# Refining a nanobody against a UBC domain

The target was a eukaryotic UBC core domain-containing protein: MRHWTGTIIGPPNTVHDGRIYTLKIYCDENYPNKPPQVRFETRVAMNGVSDTGVVDLQRFPLLASWNREDTMEKVLVVLRREMASPANRKLPQPQEGTIY

The starting binder was a nanobody of 123 residues: QVQLVESGGGLVQAGGSLRLSCAASESTLSTYVIGWFRQAPGPEREFVATISWDGGRTYYRNSVKGRFTISRDNAKNTVYLQMNNMKPEDTAVYYCAASGSDIGGLVGLYDYWGQGTQVTVSS

Predicted structure:
């Protein structure tokens, strides 16, 4: 299993603004035919992320029908975009910079 | 392949300064987002700072804001981390990493890592 480090800068005009999120992305040899496993290391409260930081890609419409043209970069971009969604943009957050 | 080499680590007293360099030997860095990460005993490797490919955007871990400065000189193919007013909690192995992401530093996927350079801050 191969590992990557991802980062997301919280979008402006949200409760995430100015926060830096580090993620781990895990791929096995079936990637990109199968989606990666994605976990936040930095604590975040947002829809589709469990209380242990695990990202459920099925909860994100742009990622739910994974195809082999999708990328780990797209996952990070979609997660960042969803931080600014109405459901998430004002959602109360854990203390900044804490980790799981 | 991008091969990254950190330099400038060492021993420094608390309150002192140190400048780390990150260079590539076989590739230009000018198309990469560059980040600095560090690993101390215990916690996982933590983010320190990142700089966009053109140098126009920089982001810092809160605990280093105002003390550390990331910069780049694309003509010299080098990225720097200037560390001022250093504290014992800054002690770690510092890694530079490169991301081929084209999203202006707002997200990063770090594919390439240096071997690390030890920084030790004595009290």
């Amino acid at each position: 299993m191969r590992h990557w480090t991802g980062t997301i800068i919280g979008p402006p005009n949200t409760v995430h603004d100015g926060r830096i999120y580090t993620l781990k992305i895990y791929c096995d040899e079936n990637y990109p035919n199968k989606p990666p496993q994605v976990r936040f290391e930095t604590r975040v409260a947002m829809n589709g992320v469990s209380d242990t930081g695990v990202v459920d890609l099925q909860r994100f419409p742009l990622l739910a029908s994974w195809n082999r043209e999708d990328t780990m970069e797209k996952v990070l971009v979609v997660l960042r975009r969803e931080m600014a969604s109405p459901a998430n943009r004002k959602l109360p957050q854990p203390q900044e910079g804490t980790i799981y | 392949q991008v091969q990254l080499v950190e330099s400038g680590g060492g021993l420094v007293q608390a309150g002192g300064s140190l400048r780390l360099s990150c260079a590539a030997s076989e590739s230009t860095l000018s198309t990469y987002v560059i980040g600095w990460f560090r690993q101390a005993p215990g916690p996982e490797r933590e983010f320190v700072a990142t700089i966009s490919w053109d140098g126009g955007r920089t982001y810092y871990r809160n605990s280093v804001k105002g003390r550390f400065t990331i910069s780049r000189d694309n003509a010299k193919n080098t990225v720097y981390l200037q560390m001022n007013n250093m504290k014992p909690e800054d002690t770690a192995v510092y890694y530079c990493a490169a991301s081929g992401s084209d999203i202006g530093g707002l997200v990063g996927l770090y594919d390439y890592w240096g071997q690390g350079t030890q920084v030790t801050v004595s009290s």

Numbering runs sequentially along each chain shown. The target site combined a strand surface, including W4 to I9 and I20, with a helical face bearing M72, E73, L76, V77 and R80. The nanobody's CDR3 loop lay along the strand, where its L106, G108 and Y110 formed backbone hydrogen bonds with target I9, T7 and T5, respectively. Between them, binder V107 and L109 reached the helix. Framework residues F37, F47 and W113 and CDR2 residue Y59 covered more of the strand surface.

All structures and binding effects described here were computed, and none was checked by experiment. Each design was made from, and compared with, the best sequence up to that point, called the parent sequence. Replacements always refer to the binder.

## CDR2 and the strand surface

The first design, Y59R, gave a predicted loss. The tyrosine had rested against target I9, whereas the arginine variant could not be placed reliably on the target. A charged group may have been a poor neighbor for this hydrophobic patch.

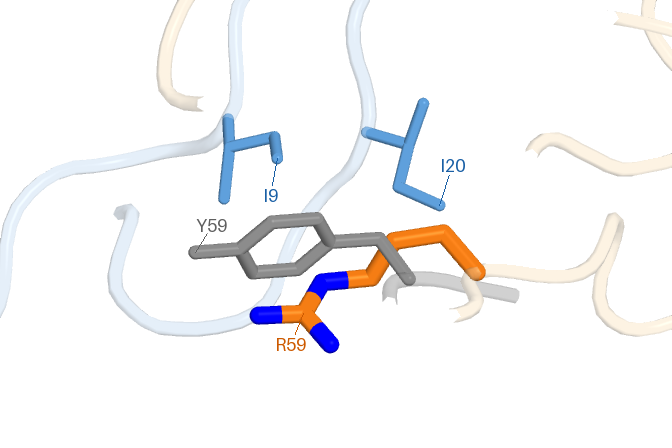
Y59R is shown near target I9 and I20, with the old side chain gray, the new one orange and target residues blue. These views use one predicted model apiece and draw its polar contacts as dashes; the text counts only contacts that most of the models share.

Y59L/D102Y was computed to be strongly unfavorable. It exchanged the ring on target I9 for a smaller hydrophobic group and added bulk at binder position 102, which had made no stable contact. No dependable binding geometry emerged, and neither replacement could be blamed alone.

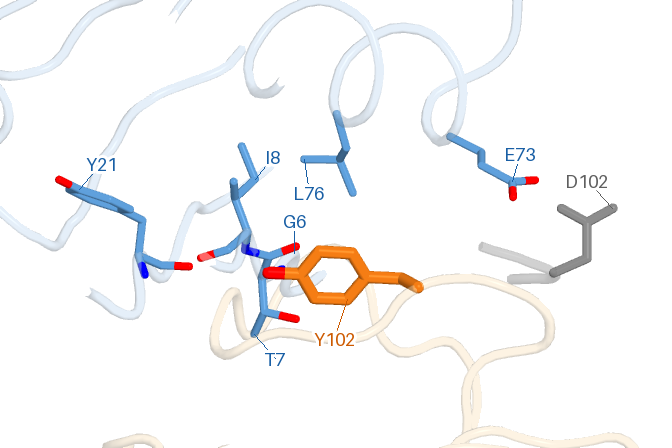
D102Y is overlaid on the parent's pose, with target G6, T7, I8, Y21, E73 and L76.

## CDR3 between strand and helix

With L109W, the nanobody was predicted to bind far more weakly. Leucine had nestled against target W4 and M72, where strand and helix meet, and with tryptophan the complex became uncertain. The large, rigid indole probably did not fit that space.

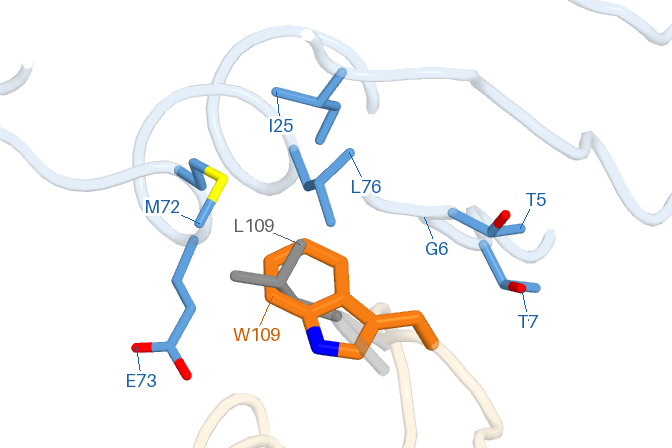
L109W is shown among target residues including T5, I25, M72 and L76.

S101W left predicted binding essentially unchanged. Serine's hydrogen bond to target E73 gave way to packing of the tryptophan against the same residue. One interaction may have compensated for the other, and the parent sequence kept its serine.

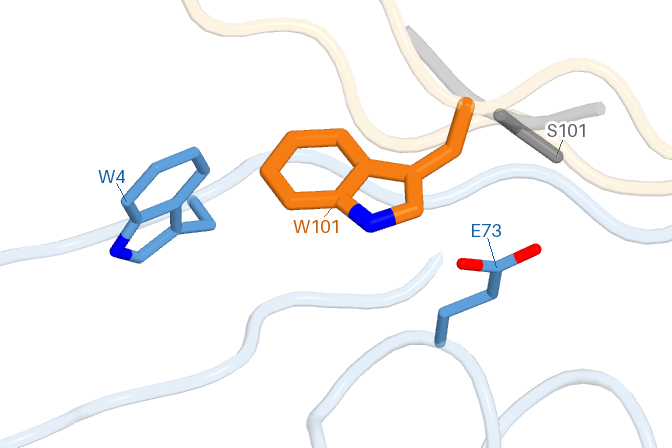
S101W is shown beside target W4 and E73.

G105D produced a much poorer predicted binder. Glycine had only grazed target I9, so little direct contact was at stake, yet the variant had no well-defined placement. Bringing a carboxylate near the hydrophobic strand surface may have been costly, though the contacts could not establish this.

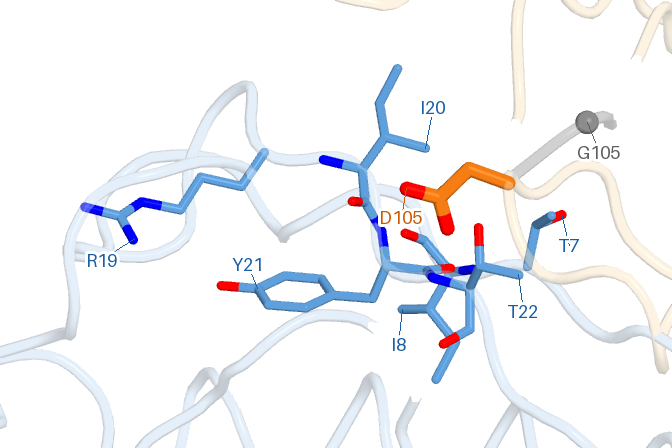
G105D is superimposed on the parent's pose near target T7, I8 and R19 to T22.

S101E/G105S/L106F/Y110F was computed to be unfavorable. Both phenylalanines preserved the backbone pairing, F106 added packing on target I9, and S105 still only brushed that residue. However, position 101 lost its hydrogen bond to target E73, which a glutamate might repel. Binder N62 and D111 also lost hydrogen bonds to target E96 and W4, and F37 came away from target T7. The responsible replacement was not isolated.

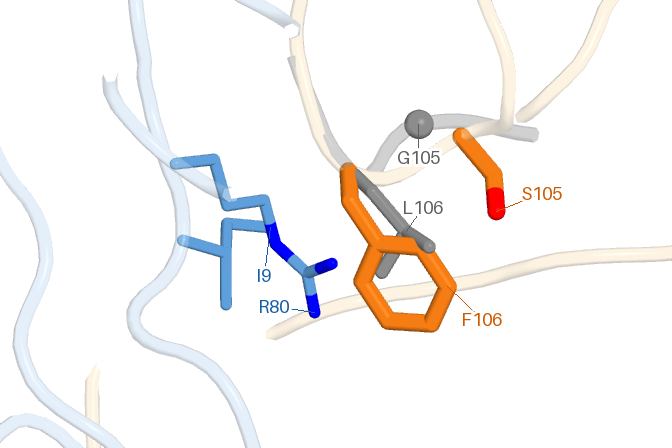
L106F and G105S are shown with target I9 and R80.

I103T brought a large predicted gain and entered the parent sequence. Isoleucine had packed against target V77, while threonine only skimmed V77 and E73, and binder V107 lost its packing on target I8. These reduced contacts did not explain the improvement. A smaller, more polar residue may have suited the loop's conformation or its exposure to water.

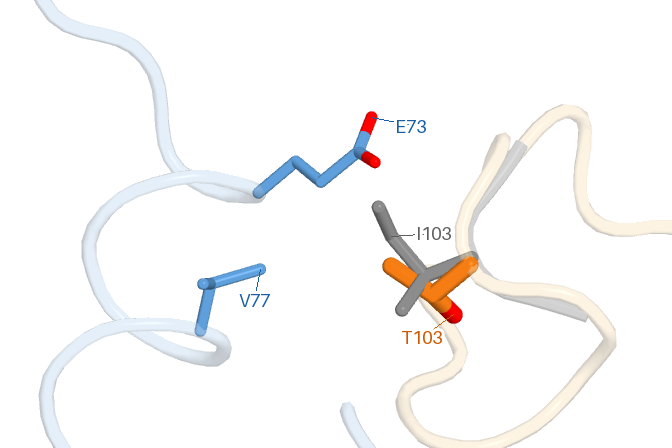
I103T is shown next to target E73 and V77.

## The paired strand and its flanks

G105F/L106E/G108I/D111Y was expected to be a stronger binder, and all four replacements were carried forward. F105 packed against target I9, which glycine had hardly reached. E106 retained the backbone bond to I9 and the packing on target R80, with a complementary charge but no evident salt bridge. I108 stayed paired with target T7, although glycine's second hydrogen bond to it disappeared.

Y111 turned a marginal contact with target W4 into packing and hydrogen-bonded to target E73, using tyrosine's ability to offer both a ring and a hydroxyl. Binder L109 also gained packing on target E73 and L76. Fuller coverage of the site plausibly helped, but the credit belonged to the group.

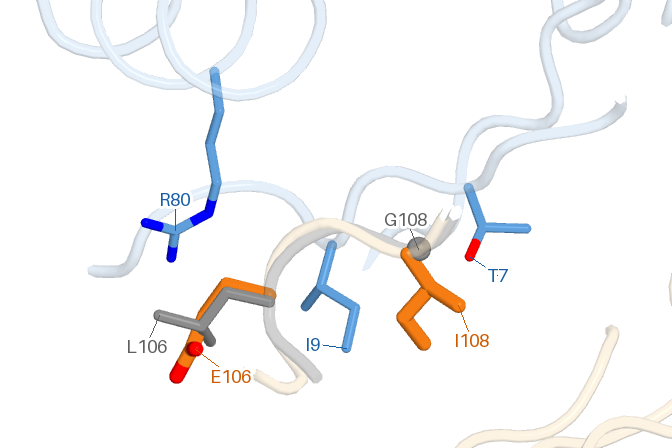
L106E and G108I are shown with target T7, I9 and R80.

Y59A/I108T was predicted to bind more tightly and became the parent sequence. Alanine gave up most of the tyrosine's packing on target I9 and I20, threonine maintained the backbone bond to target T7, and binder F47 gained packing on T7. The ring at 59 was thus dispensable in this context. Threonine favors extended strands while being more polar than isoleucine, which may have helped, although the two effects were not separated.

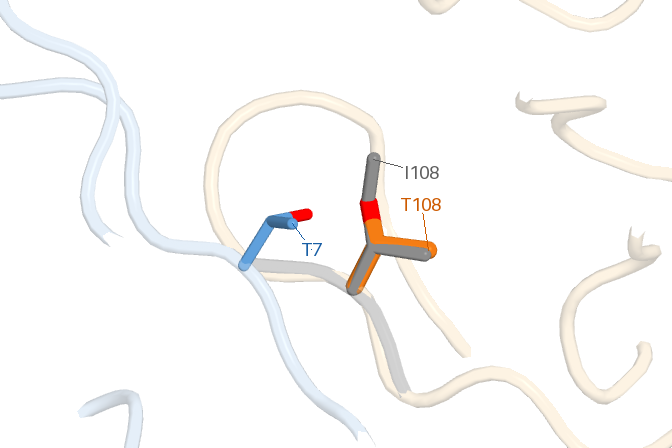
I108T is shown opposite target T7.

For F105N/V107W/T108N/L109F, the result was a large predicted loss. N105 no longer held target I9, W107 traded target R80 for E73 while keeping L76 and V77, and N108 remained paired with target T7. F109 added target W4, G6 and I25 to its helix contacts. The nanobody shifted, losing the packing of F47 on T7 and the hydrogen bond from Y111 to E73. The larger rings may have pushed it out of position, so touching more residues need not mean fitting better.

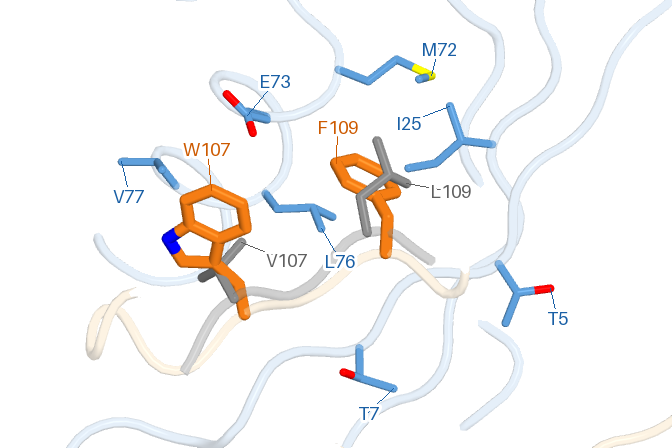
L109F and V107W are shown with target T5, T7, I25, M72, E73, L76 and V77.

## CDR3 along the helical face

T103N was computed to be about neutral and was not adopted. Asparagine, like threonine, made only glancing contact with target E73. Either small polar side chain appeared acceptable at this edge of the interface.

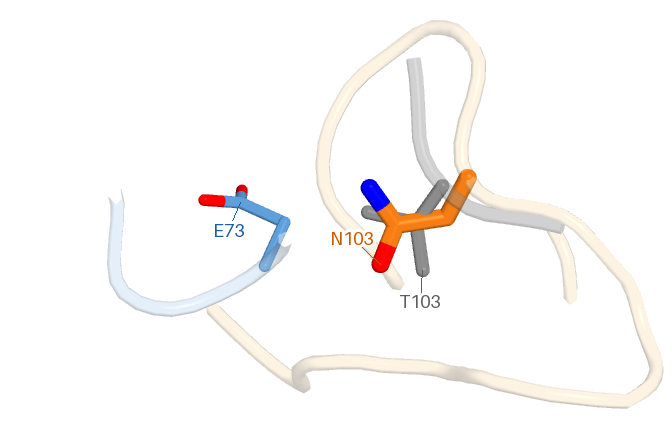
T103N is shown beside target E73.

T103R/E106K also made little difference to predicted binding, leaving the parent sequence in place. R103 found no lasting contact, and binder V107 regained packing on target I8. K106 kept the backbone bond to target I9 and still lay against target R80, despite their like charges. This suggested that charge at 106 mattered less than backbone pairing and packing, although compensation between the replacements remained possible.

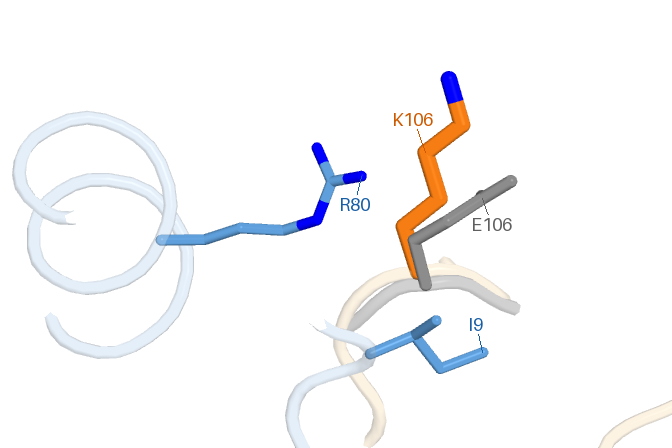
E106K is shown with target I9 and R80.

D102S/V107L/L109F/Y110I was expected to be a far weaker binder. In the parent sequence, V107 and L109 had together covered target M72, E73, L76, V77 and R80, while Y110 paired with target T5 and leaned on T7. D102 had no regular partner. The variant yielded no trustworthy complex to inspect. Enlarging both 107 and 109 had again accompanied a large loss, consistent with crowding, but the other replacements could have contributed.

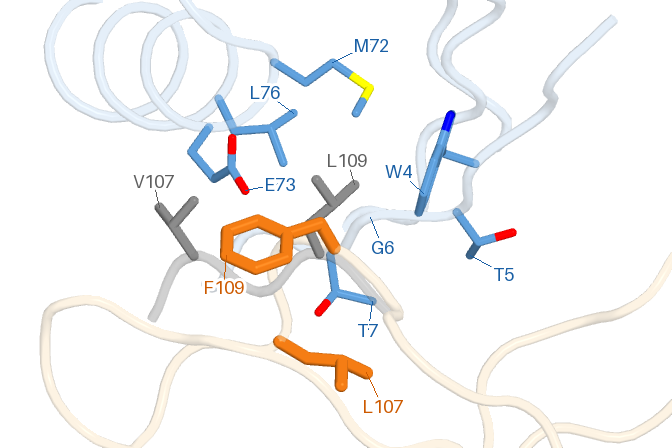
L109F and V107L are laid onto the parent's pose, with target W4 to T7, M72, E73 and L76.

## The CDR3 backbone and neighboring side chains

W53R/T103I/F105G/T108G was computed to be highly unfavorable. It returned three CDR3 positions to their starting residues and altered position 53, which had no persistent target contact before or after. I103 did not recover its packing on target V77, G105 gave up most of the contact with target I9, and binder F47 left target T7. G108 regained its second hydrogen bond to T7, which was evidently not enough. Lost packing and the flexibility of two glycines were plausible causes.

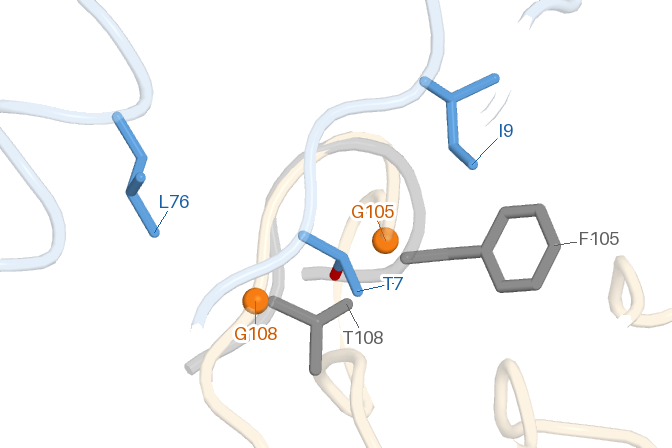
T108G and F105G are shown with target T7, I9 and L76.

Predicted binding stayed about level with E106V/T108S, and neither replacement was retained. Both backbone bonds, to target I9 and T7, survived. Valine still packed against target R80, and binder T103 gained packing on target E73. Because main-chain atoms make the strand pairing, these positions could apparently accommodate different side chains.

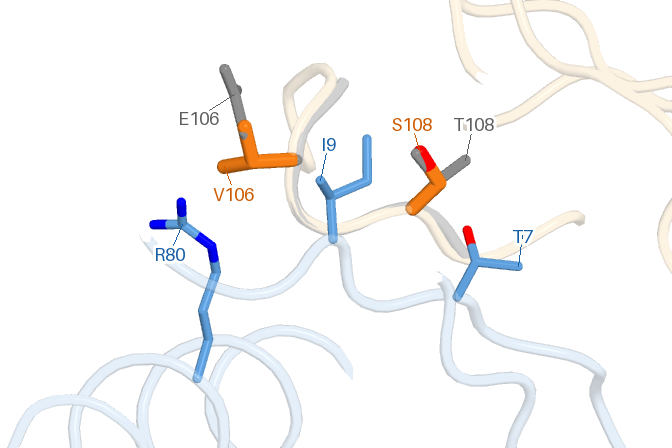
E106V and T108S are shown alongside target T7, I9 and R80.

L109K made the nanobody a far poorer predicted binder. Leucine had fitted against target M72, E73 and L76, and no convincing arrangement was found with lysine. The cost of burying a charge beside methionine and leucine probably outweighed any attraction to E73.

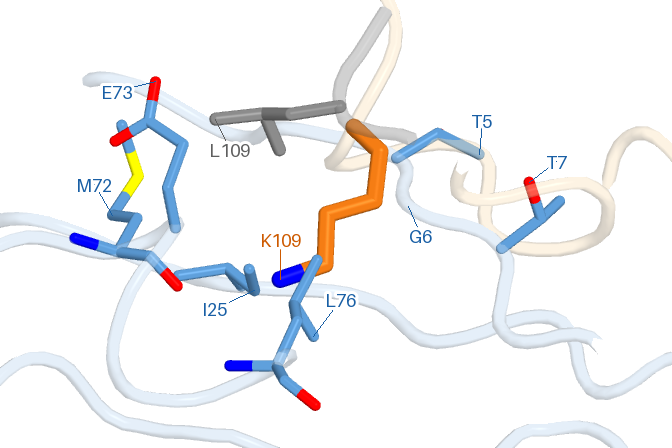
L109K is overlaid on the parent's pose among target residues including I25, M72, E73 and L76.

## The whole interface

The best design came from the Y59A/I108T step and carried Y59A/I103T/G105F/L106E/G108T/D111Y relative to the start. Its interface was modeled with confidence, and it was predicted to bind far more tightly than the starting nanobody.

Its sequence was: QVQLVESGGGLVQAGGSLRLSCAASESTLSTYVIGWFRQAPGPEREFVATISWDGGRTAYRNSVKGRFTISRDNAKNTVYLQMNNMKPEDTAVYYCAASGSDTGFEVTLYYYWGQGTQVTVSS

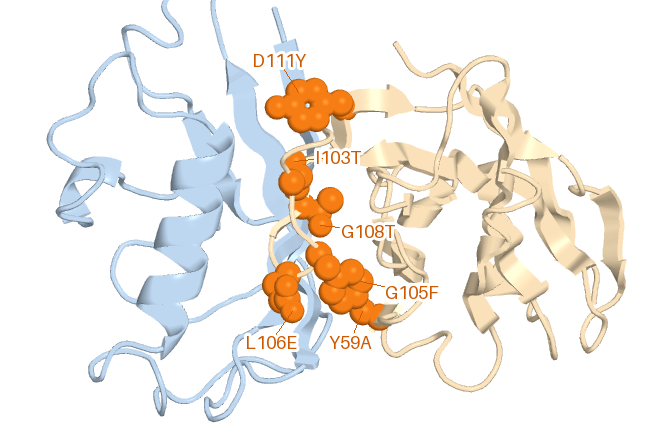
The final complex is shown with the target pale blue, the binder pale orange and side chains that differ from the start as orange spheres.

The predictions favored a binder whose backbone at 106, 108 and 110 paired with target I9, T7 and T5. Position 106 accepted glutamate, lysine or valine against target R80, and threonine or serine served at 108. Facing the helix, the preference was for modest aliphatic side chains, valine at 107 and leucine at 109.

Around this core, the favored designs had a small polar residue at 103 and aromatic rings on the strand surface: F105 on target I9, Y110 on T7, and Y111 on W4 with a hydrogen bond to E73. Support for these rings came only from combined replacements. Framework F37, F47 and W113 covered target T5, T7 and I20, while binder E44 formed a salt bridge with target R39 and N62 hydrogen-bonded to target E96, though none of these framework positions was varied.

The predictions argued against tryptophan or lysine at 109, aspartate at 105 and arginine at 59. Less directly, they disfavored enlarging 107 and 109 together, or restoring glycines at 105 and 108 along with isoleucine at 103.